Our target is the starvation-inducible DNA-binding protein from a member of the Bacteroidota. Structures and outcomes alike are computed here; nothing comes from an assay.

Target sequence: MKTNIGINEAGRKAVSDELAKLLADEFILYTKTRNAHWNIEGADFHTVHVFFESQYQQLEEVVDGVAERMRKIGHYAPATLTQFLQLTHLTEKLENGNNSQGYIKELLADHESIIMFLRGNITPFAEKYQDMGSSDYLTQLLETHEEMAWMLRAHLTK

The starting design, our first reference, is an 84-residue minibinder.

Starting design: GEREKIIAKIIQLIKDIPEQIKKVADYAEKLAEVEAELAAAGEDDEDYDELEVEVEALQRYLAFLTQDLVQLIKKLIEELIKLQ

In the model, the binder meets the target mostly through its helix 2. D49 and E52 form salt bridges with target K105, and V53 packs on target K105, L108 and A109. Further along, A57 packs on target A109 and E112, and L58 on target M116. R60 makes salt bridges with target E106 and D110, though target K32, also positive, is close. Y61 packs on target M116 and F117, hydrogen-bonds to the backbone of M116 through its side chain, and reaches S113 through its own backbone. Then F64 packs on target K21, H89 and F117, Q67 hydrogen-bonds to H89, and D68 pairs with K21 but lies close to the like-charged E18. From helix 1, D16 forms a salt bridge with target K128.

Each mutant changes the current reference, and a mutant that comes out ahead becomes the next one. Substitutions made together share their outcome.

## Mutant 1: Y61T, A63Q, Q67H

Y61T, A63Q and Q67H together are predicted to impair binding severely, so the reference stays. T61 still packs on target M116 and hydrogen-bonds to S113, but contact with F117 is gone. H67 packs on target H89 where Q67 hydrogen-bonded to it, and position 63 has no steady contact either way. Threonine is smaller than tyrosine and has no ring, which probably contributes.

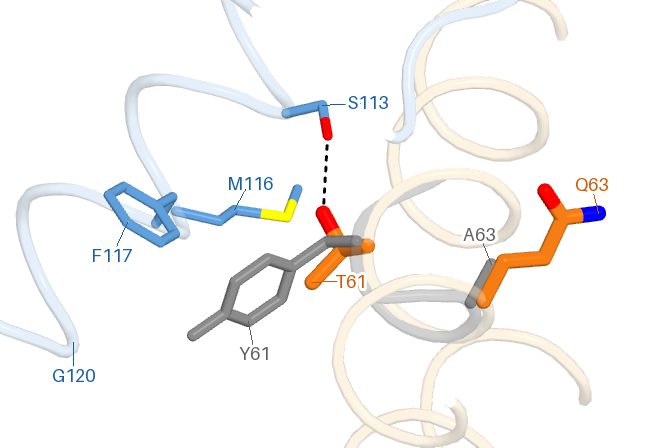
Y61T and A63Q, with the old side chains in gray, the new ones in orange and target residues S113, M116, F117 and G120 in blue. In every panel, a dashed line is a polar contact in that particular model; only those that persist from model to model count as bonds in the text.

## Mutant 2: V53N, Y61S

With V53N and Y61S, computed binding goes down sharply, and the reference is kept. V53 had packed on target K105, L108 and A109, and Y61 on M116 and F117. The model offers no placement of this mutant that we can trust, so the new contacts are unknown. A plausible reason is that two small polar side chains replace greasy or aromatic surface.

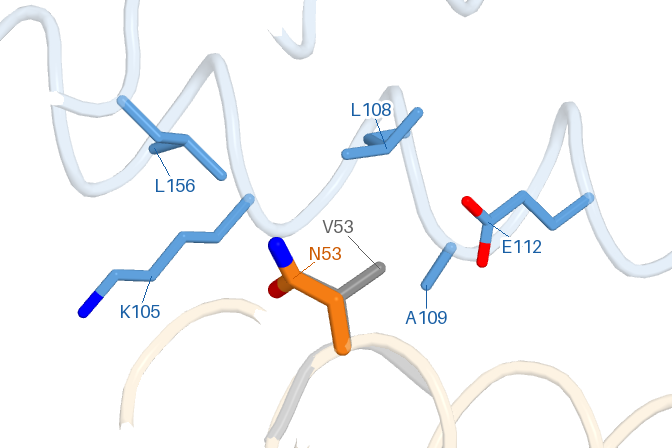
V53N laid onto the earlier design's pose, near target residues K105, L108, A109, E112 and L156.

## Mutant 3: K23R, E52L, A57K

K23R, E52L and A57K give a far poorer predicted binder, and the reference does not change. Before, K23 only grazed target G120, E52 paired with K105, and A57 packed on A109 and E112. Again the pose is too uncertain to read contacts from. Leucine cannot replace the charge pairing of E52 with K105, which may be part of the loss.

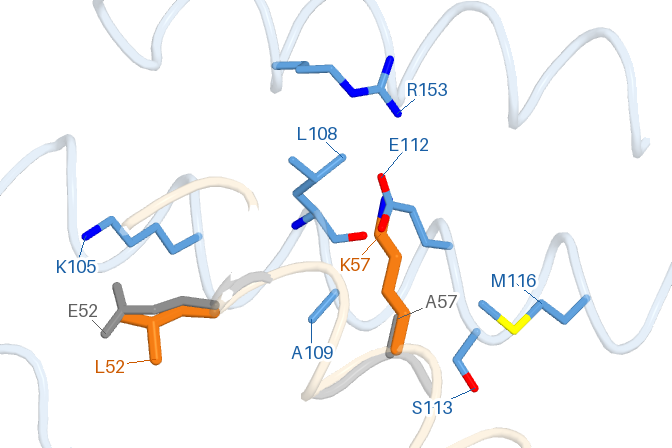
A57K and E52L laid onto the earlier design's pose, near target residues K105, L108, A109, E112, S113, M116 and R153.

## Mutant 4: E50D, I81Q

E50D and I81Q leave predicted binding essentially level, and the reference carries on unchanged. E50 had packed on target R153, and D50 has no steady contact. I81 touched nothing steadily, and neither does Q81. The contact with R153 seems to matter little here.

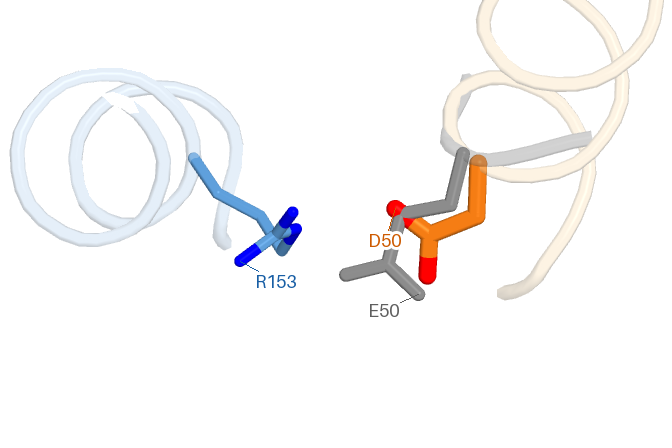
E50D beside target residue R153.

## Mutant 5: D16I, A57T, L58Y

D16I, A57T and L58Y come out far behind in the prediction, so we keep the reference. I16 only brushes target K128, where D16 had a salt bridge. T57 hydrogen-bonds to target E112 and packs on E112 and M116, but no longer on A109. Y58 still packs on M116, while Y61 loses its backbone bond to S113. Losing the negative charge opposite K128 is one likely cost, though the three substitutions cannot be separated.

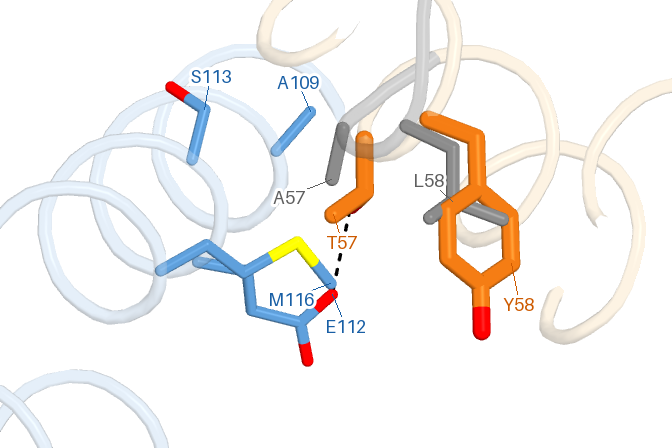
A57T and L58Y near target residues A109, E112, S113 and M116.

## Mutant 6: V53L, A63L

V53L and A63L are predicted to impair binding strongly; the reference holds. L53 packs on target K105 but loses L108 and A109. Nearby, D49 no longer packs on K105, E52 loses its salt bridge with K105, and A57 loses A109. L63 merely grazes H89. Leucine's extra bulk at 53 may disturb the neighboring contacts.

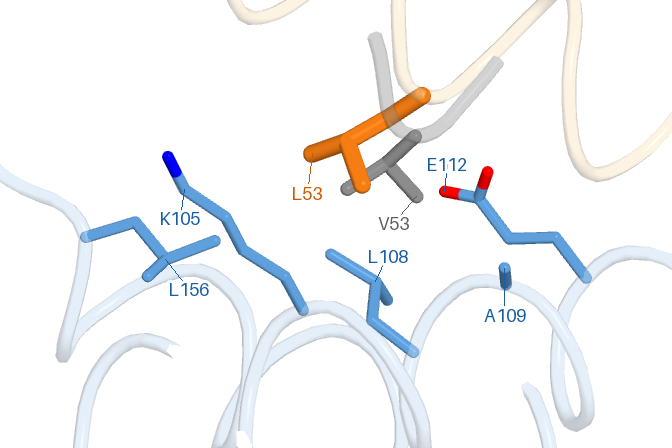
V53L near target residues K105, L108, A109, E112 and L156.

## Mutant 7: Y27F, D68F

Y27F and D68F make a poorer predicted binder, and the reference stands. Position 27, on helix 1, makes only a faint contact with target M116 before and after. D68 had a salt bridge with target K21, whereas F68 just skims E18 and K21. An uncharged ring cannot pair with either of those charges, which fits the drop.

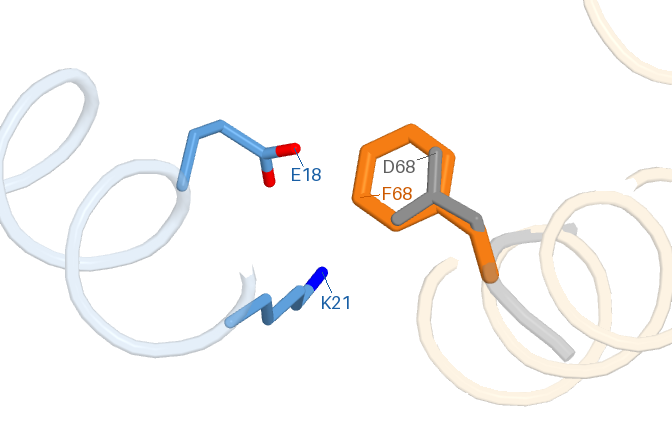
D68F near target residues E18 and K21.

## Mutant 8: E50D, A63K, F64Y

E50D, A63K and F64Y together are predicted to improve binding, and this mutant becomes the new reference. Y64 keeps the packing of F64 on target K21, H89 and F117, and adds packing and a hydrogen bond at E18. K63 lightly touches H89, and D50 again drops R153. Tyrosine's hydroxyl gives the ring a polar partner, a likely help, but A63K could share the credit.

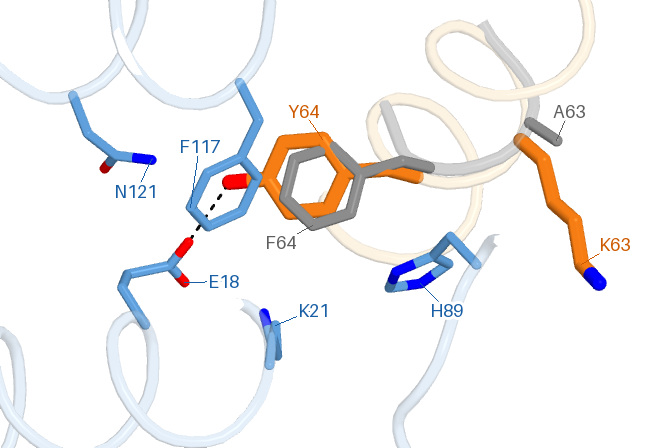
F64Y and A63K near target residues E18, K21, H89, F117 and N121.

## Mutant 9: K23E, V53T

K23E and V53T come out behind in the prediction, so the reference remains the previous mutant. T53 packs on target L108 and A109 but loses K105. E23 has no steady contact, Y27 stops packing on M116, and Q67 loses its hydrogen bond to H89. Threonine is more polar than valine, which may suit this greasy patch less well.

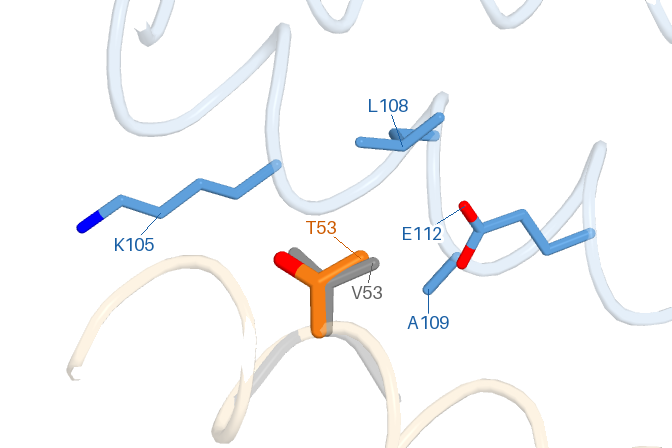
V53T near target residues K105, L108, A109 and E112.

## Mutant 10: D68K, Q71E

With D68K and Q71E, computed binding goes up, and the pair is carried forward in a new reference. K68 now forms a salt bridge with target E18, though K21 is a like-charged neighbor. E71, where Q71 had no steady contact, pairs with K21 and has E18 close by. Y64 also gains a hydrogen bond to target N121. The likely benefit is that both target charges now have an opposite partner.

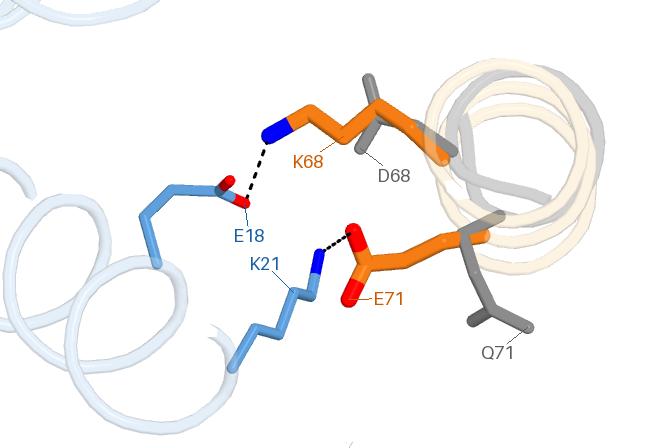
D68K and Q71E near target residues E18 and K21.

## Mutant 11: V53I, Y61A

V53I and Y61A are predicted to impair binding, and the reference stays put. I53 keeps all of V53's packing on target K105, L108 and A109. A61 still packs on M116, but F117 and both hydrogen bonds are lost, and E52 drops its salt bridge with K105. Alanine has neither ring nor hydroxyl, so Y61A is the more obvious suspect.

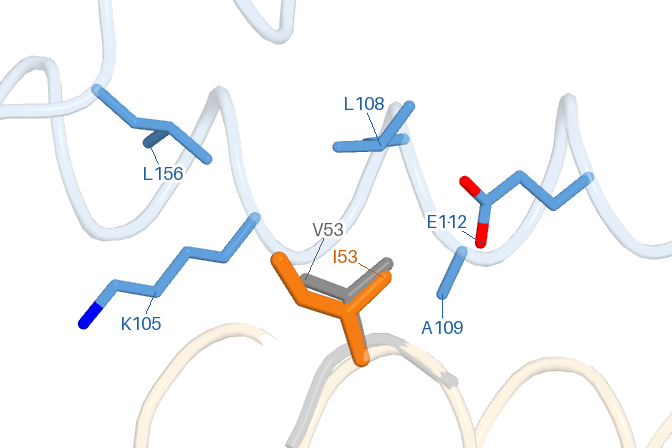
V53I near target residues K105, L108, A109, E112 and L156.

## Mutant 12: V53L, E71D

V53L and E71D give a poorer predicted binder, and the reference is retained. This time L53 keeps the packing on target K105, L108 and A109, yet E52 again loses K105. D71 scarcely meets K21, which E71 had paired with. Aspartate is shorter than glutamate, which may explain the weaker contact.

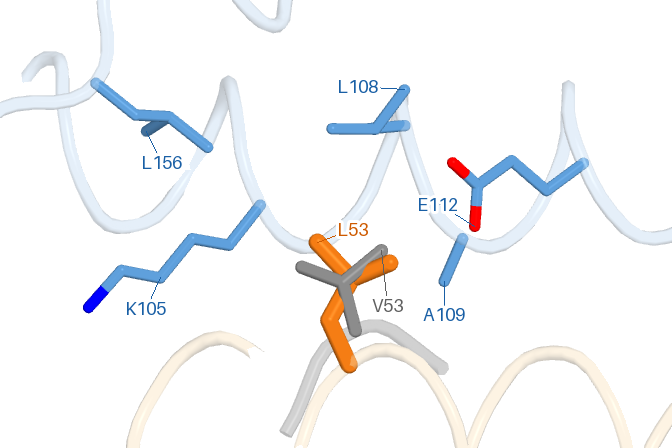
V53L near target residues K105, L108, A109, E112 and L156.

## Mutant 13: E52D, A57V, R60Y

E52D, A57V and R60Y drop far behind in the prediction; the reference is untouched. The whole pose shifts, so contacts compare only loosely. D52 has no steady contact, V57 grazes target M116 and G120, and Y60 packs on M116. R60 had paired with target E106 and D110, and tyrosine cannot supply that positive charge.

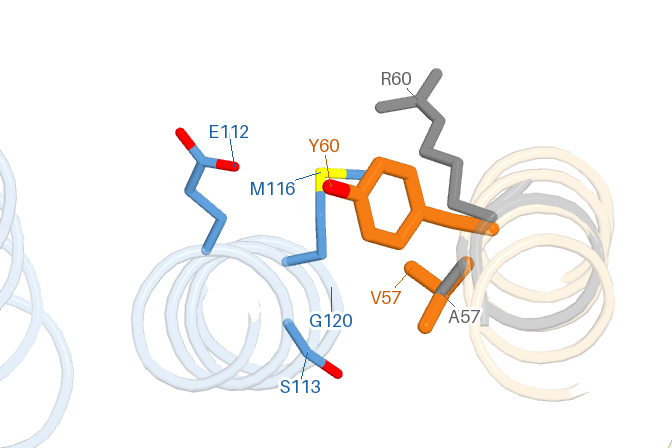
R60Y and A57V, with the old binder laid onto the new pose, near target residues E112, S113, M116 and G120.

## Mutant 14: R60H, Y61I, K68Q

Computed binding goes down with R60H, Y61I and K68Q, leaving the reference in place. H60 packs on target L90, T91 and S113 and hydrogen-bonds to D110, but loses E106. I61 keeps its packing on M116 and F117 without the hydrogen bonds, and Q68 hydrogen-bonds to E18 in place of a salt bridge. Polar and charged pairings are lost at all three positions, a reasonable explanation for the drop.

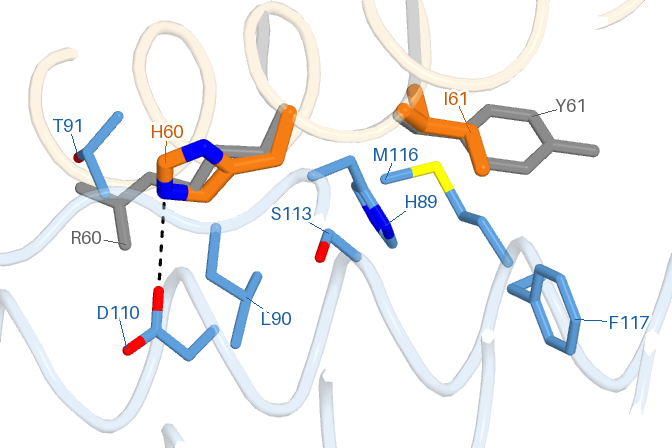
R60H and Y61I near target residues H89, L90, T91, D110, S113, M116 and F117.

## Mutant 15: R60Q, Y64G

R60Q and Y64G make no real difference to predicted binding, and the reference is not replaced. Q60 packs on target L90 and hydrogen-bonds to T91 and D110, but the salt bridges are gone. G64 only skims H89, having lost E18, K21, F117 and N121. Losses this broad would suggest a drop, so the contacts don't explain the result.

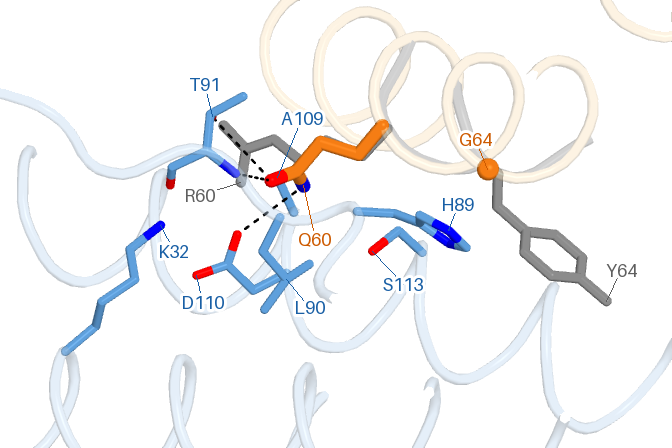
R60Q and Y64G near target residues K32, H89, L90, T91, A109, D110 and S113.

## Mutant 16: D49E, E52Y, A57I

D49E, E52Y and A57I are predicted to impair binding, so the reference continues. E49 keeps both the packing and the salt bridge with target K105, but Y52 has no steady contact. I57 still packs on A109 and E112 and adds S113. Meanwhile L58 loses M116, and Y61 loses both hydrogen bonds. The larger side chain at 57 may be pushing its neighbors out of place.

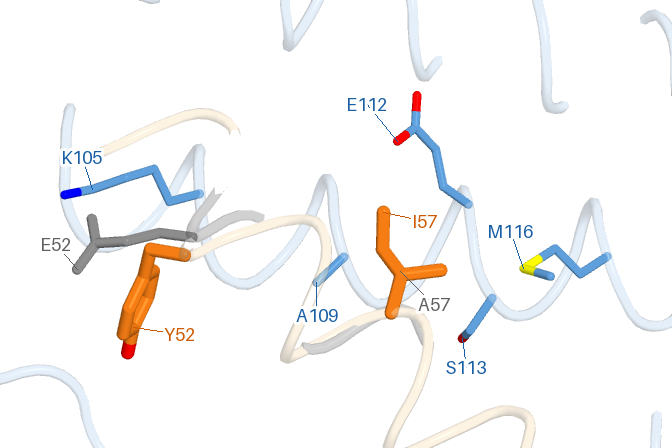
A57I and E52Y near target residues K105, A109, E112, S113 and M116.

## Mutant 17: D49M, R60K, Y64N

D49M, R60K and Y64N come out behind in the prediction, and the reference stays. M49 packs on target K105 and L156 but has no salt bridge. K60 keeps its pairing with E106 and D110 while losing L90 and the bond to the backbone of E106. N64 hydrogen-bonds to H89 and packs on H89 and F117, without E18, K21 or N121. The missing negative charge at 49 is one plausible cost.

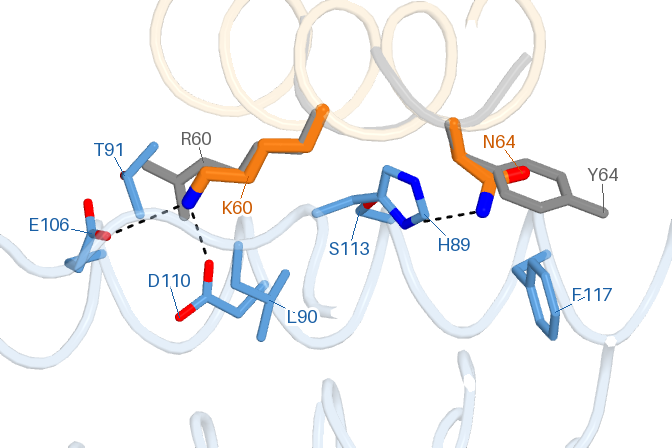
R60K and Y64N near target residues H89, L90, T91, E106, D110, S113 and F117.

## Mutant 18: D16W, A57L, K75N

D16W, A57L and K75N make a much poorer predicted binder, and the reference is kept. W16 packs on target K128 and Y129 but gives up the salt bridge. L57 holds A109 and E112 and adds S113, while D49 and E52 both lose K105. N75 loses only a faint touch on D17. More packing does not make up for the lost charge pairs, it seems.

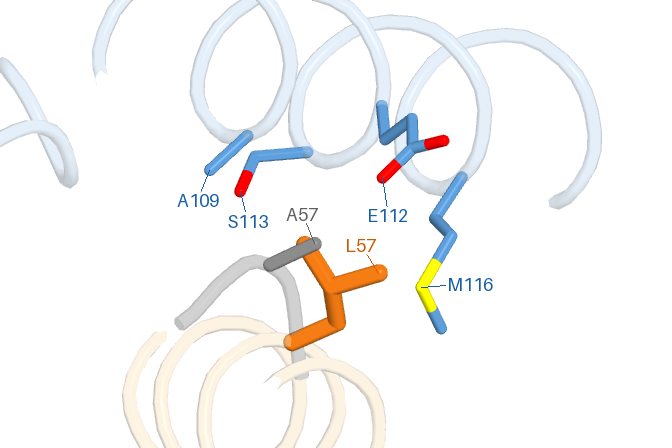
A57L near target residues A109, E112, S113 and M116.

## Where the design ends up

The best design overall is the reference set by D68K and Q71E, which also carries E50D, A63K and F64Y. It is predicted to bind better than the starting design.

Final design: GEREKIIAKIIQLIKDIPEQIKKVADYAEKLAEVEAELAAAGEDDEDYDDLEVEVEALQRYLKYLTQKLVELIKKLIEELIKLQ

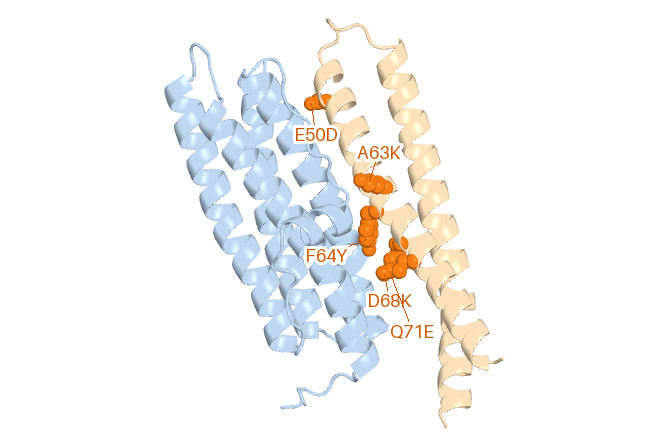
The whole final complex, with the target in pale blue, the binder in pale orange and the side chains that differ from the start as orange spheres.

## What this target wants from a binder

The predictions favor a helix that matches the target's charges at both ends and packs closely in between. Opposite target K105, they favor acids at 49 and 52; opposite K128, an acid at 16. At the other end, lysine at 68 and glutamate at 71 answer E18 and K21, a pair tested only together.

In the middle, valine at 53, alanine at 57 and tyrosine at 61 are the safest choices. Every mutant that changed one of them came out behind, though always with other substitutions, so the blame is shared. At 53, even isoleucine and leucine, which can keep the same packing, came in losing combinations. At 57, bigger side chains sometimes added contacts and still lost. At 61, isoleucine kept the packing but not the hydrogen bonds.

Two positions call for more caution. Arginine at 60 suits the acidic E106 and D110, and tyrosine at 64 came in with a gain, yet R60Q and Y64G together cost nothing noticeable. Position 50 looks tolerant.

What to avoid, then, is small polar side chains at 53 and 61, bulk or charge at 57, and uncharged side chains where an acid faces K105 or K128. A new contact is not a gain if its neighbors lose theirs.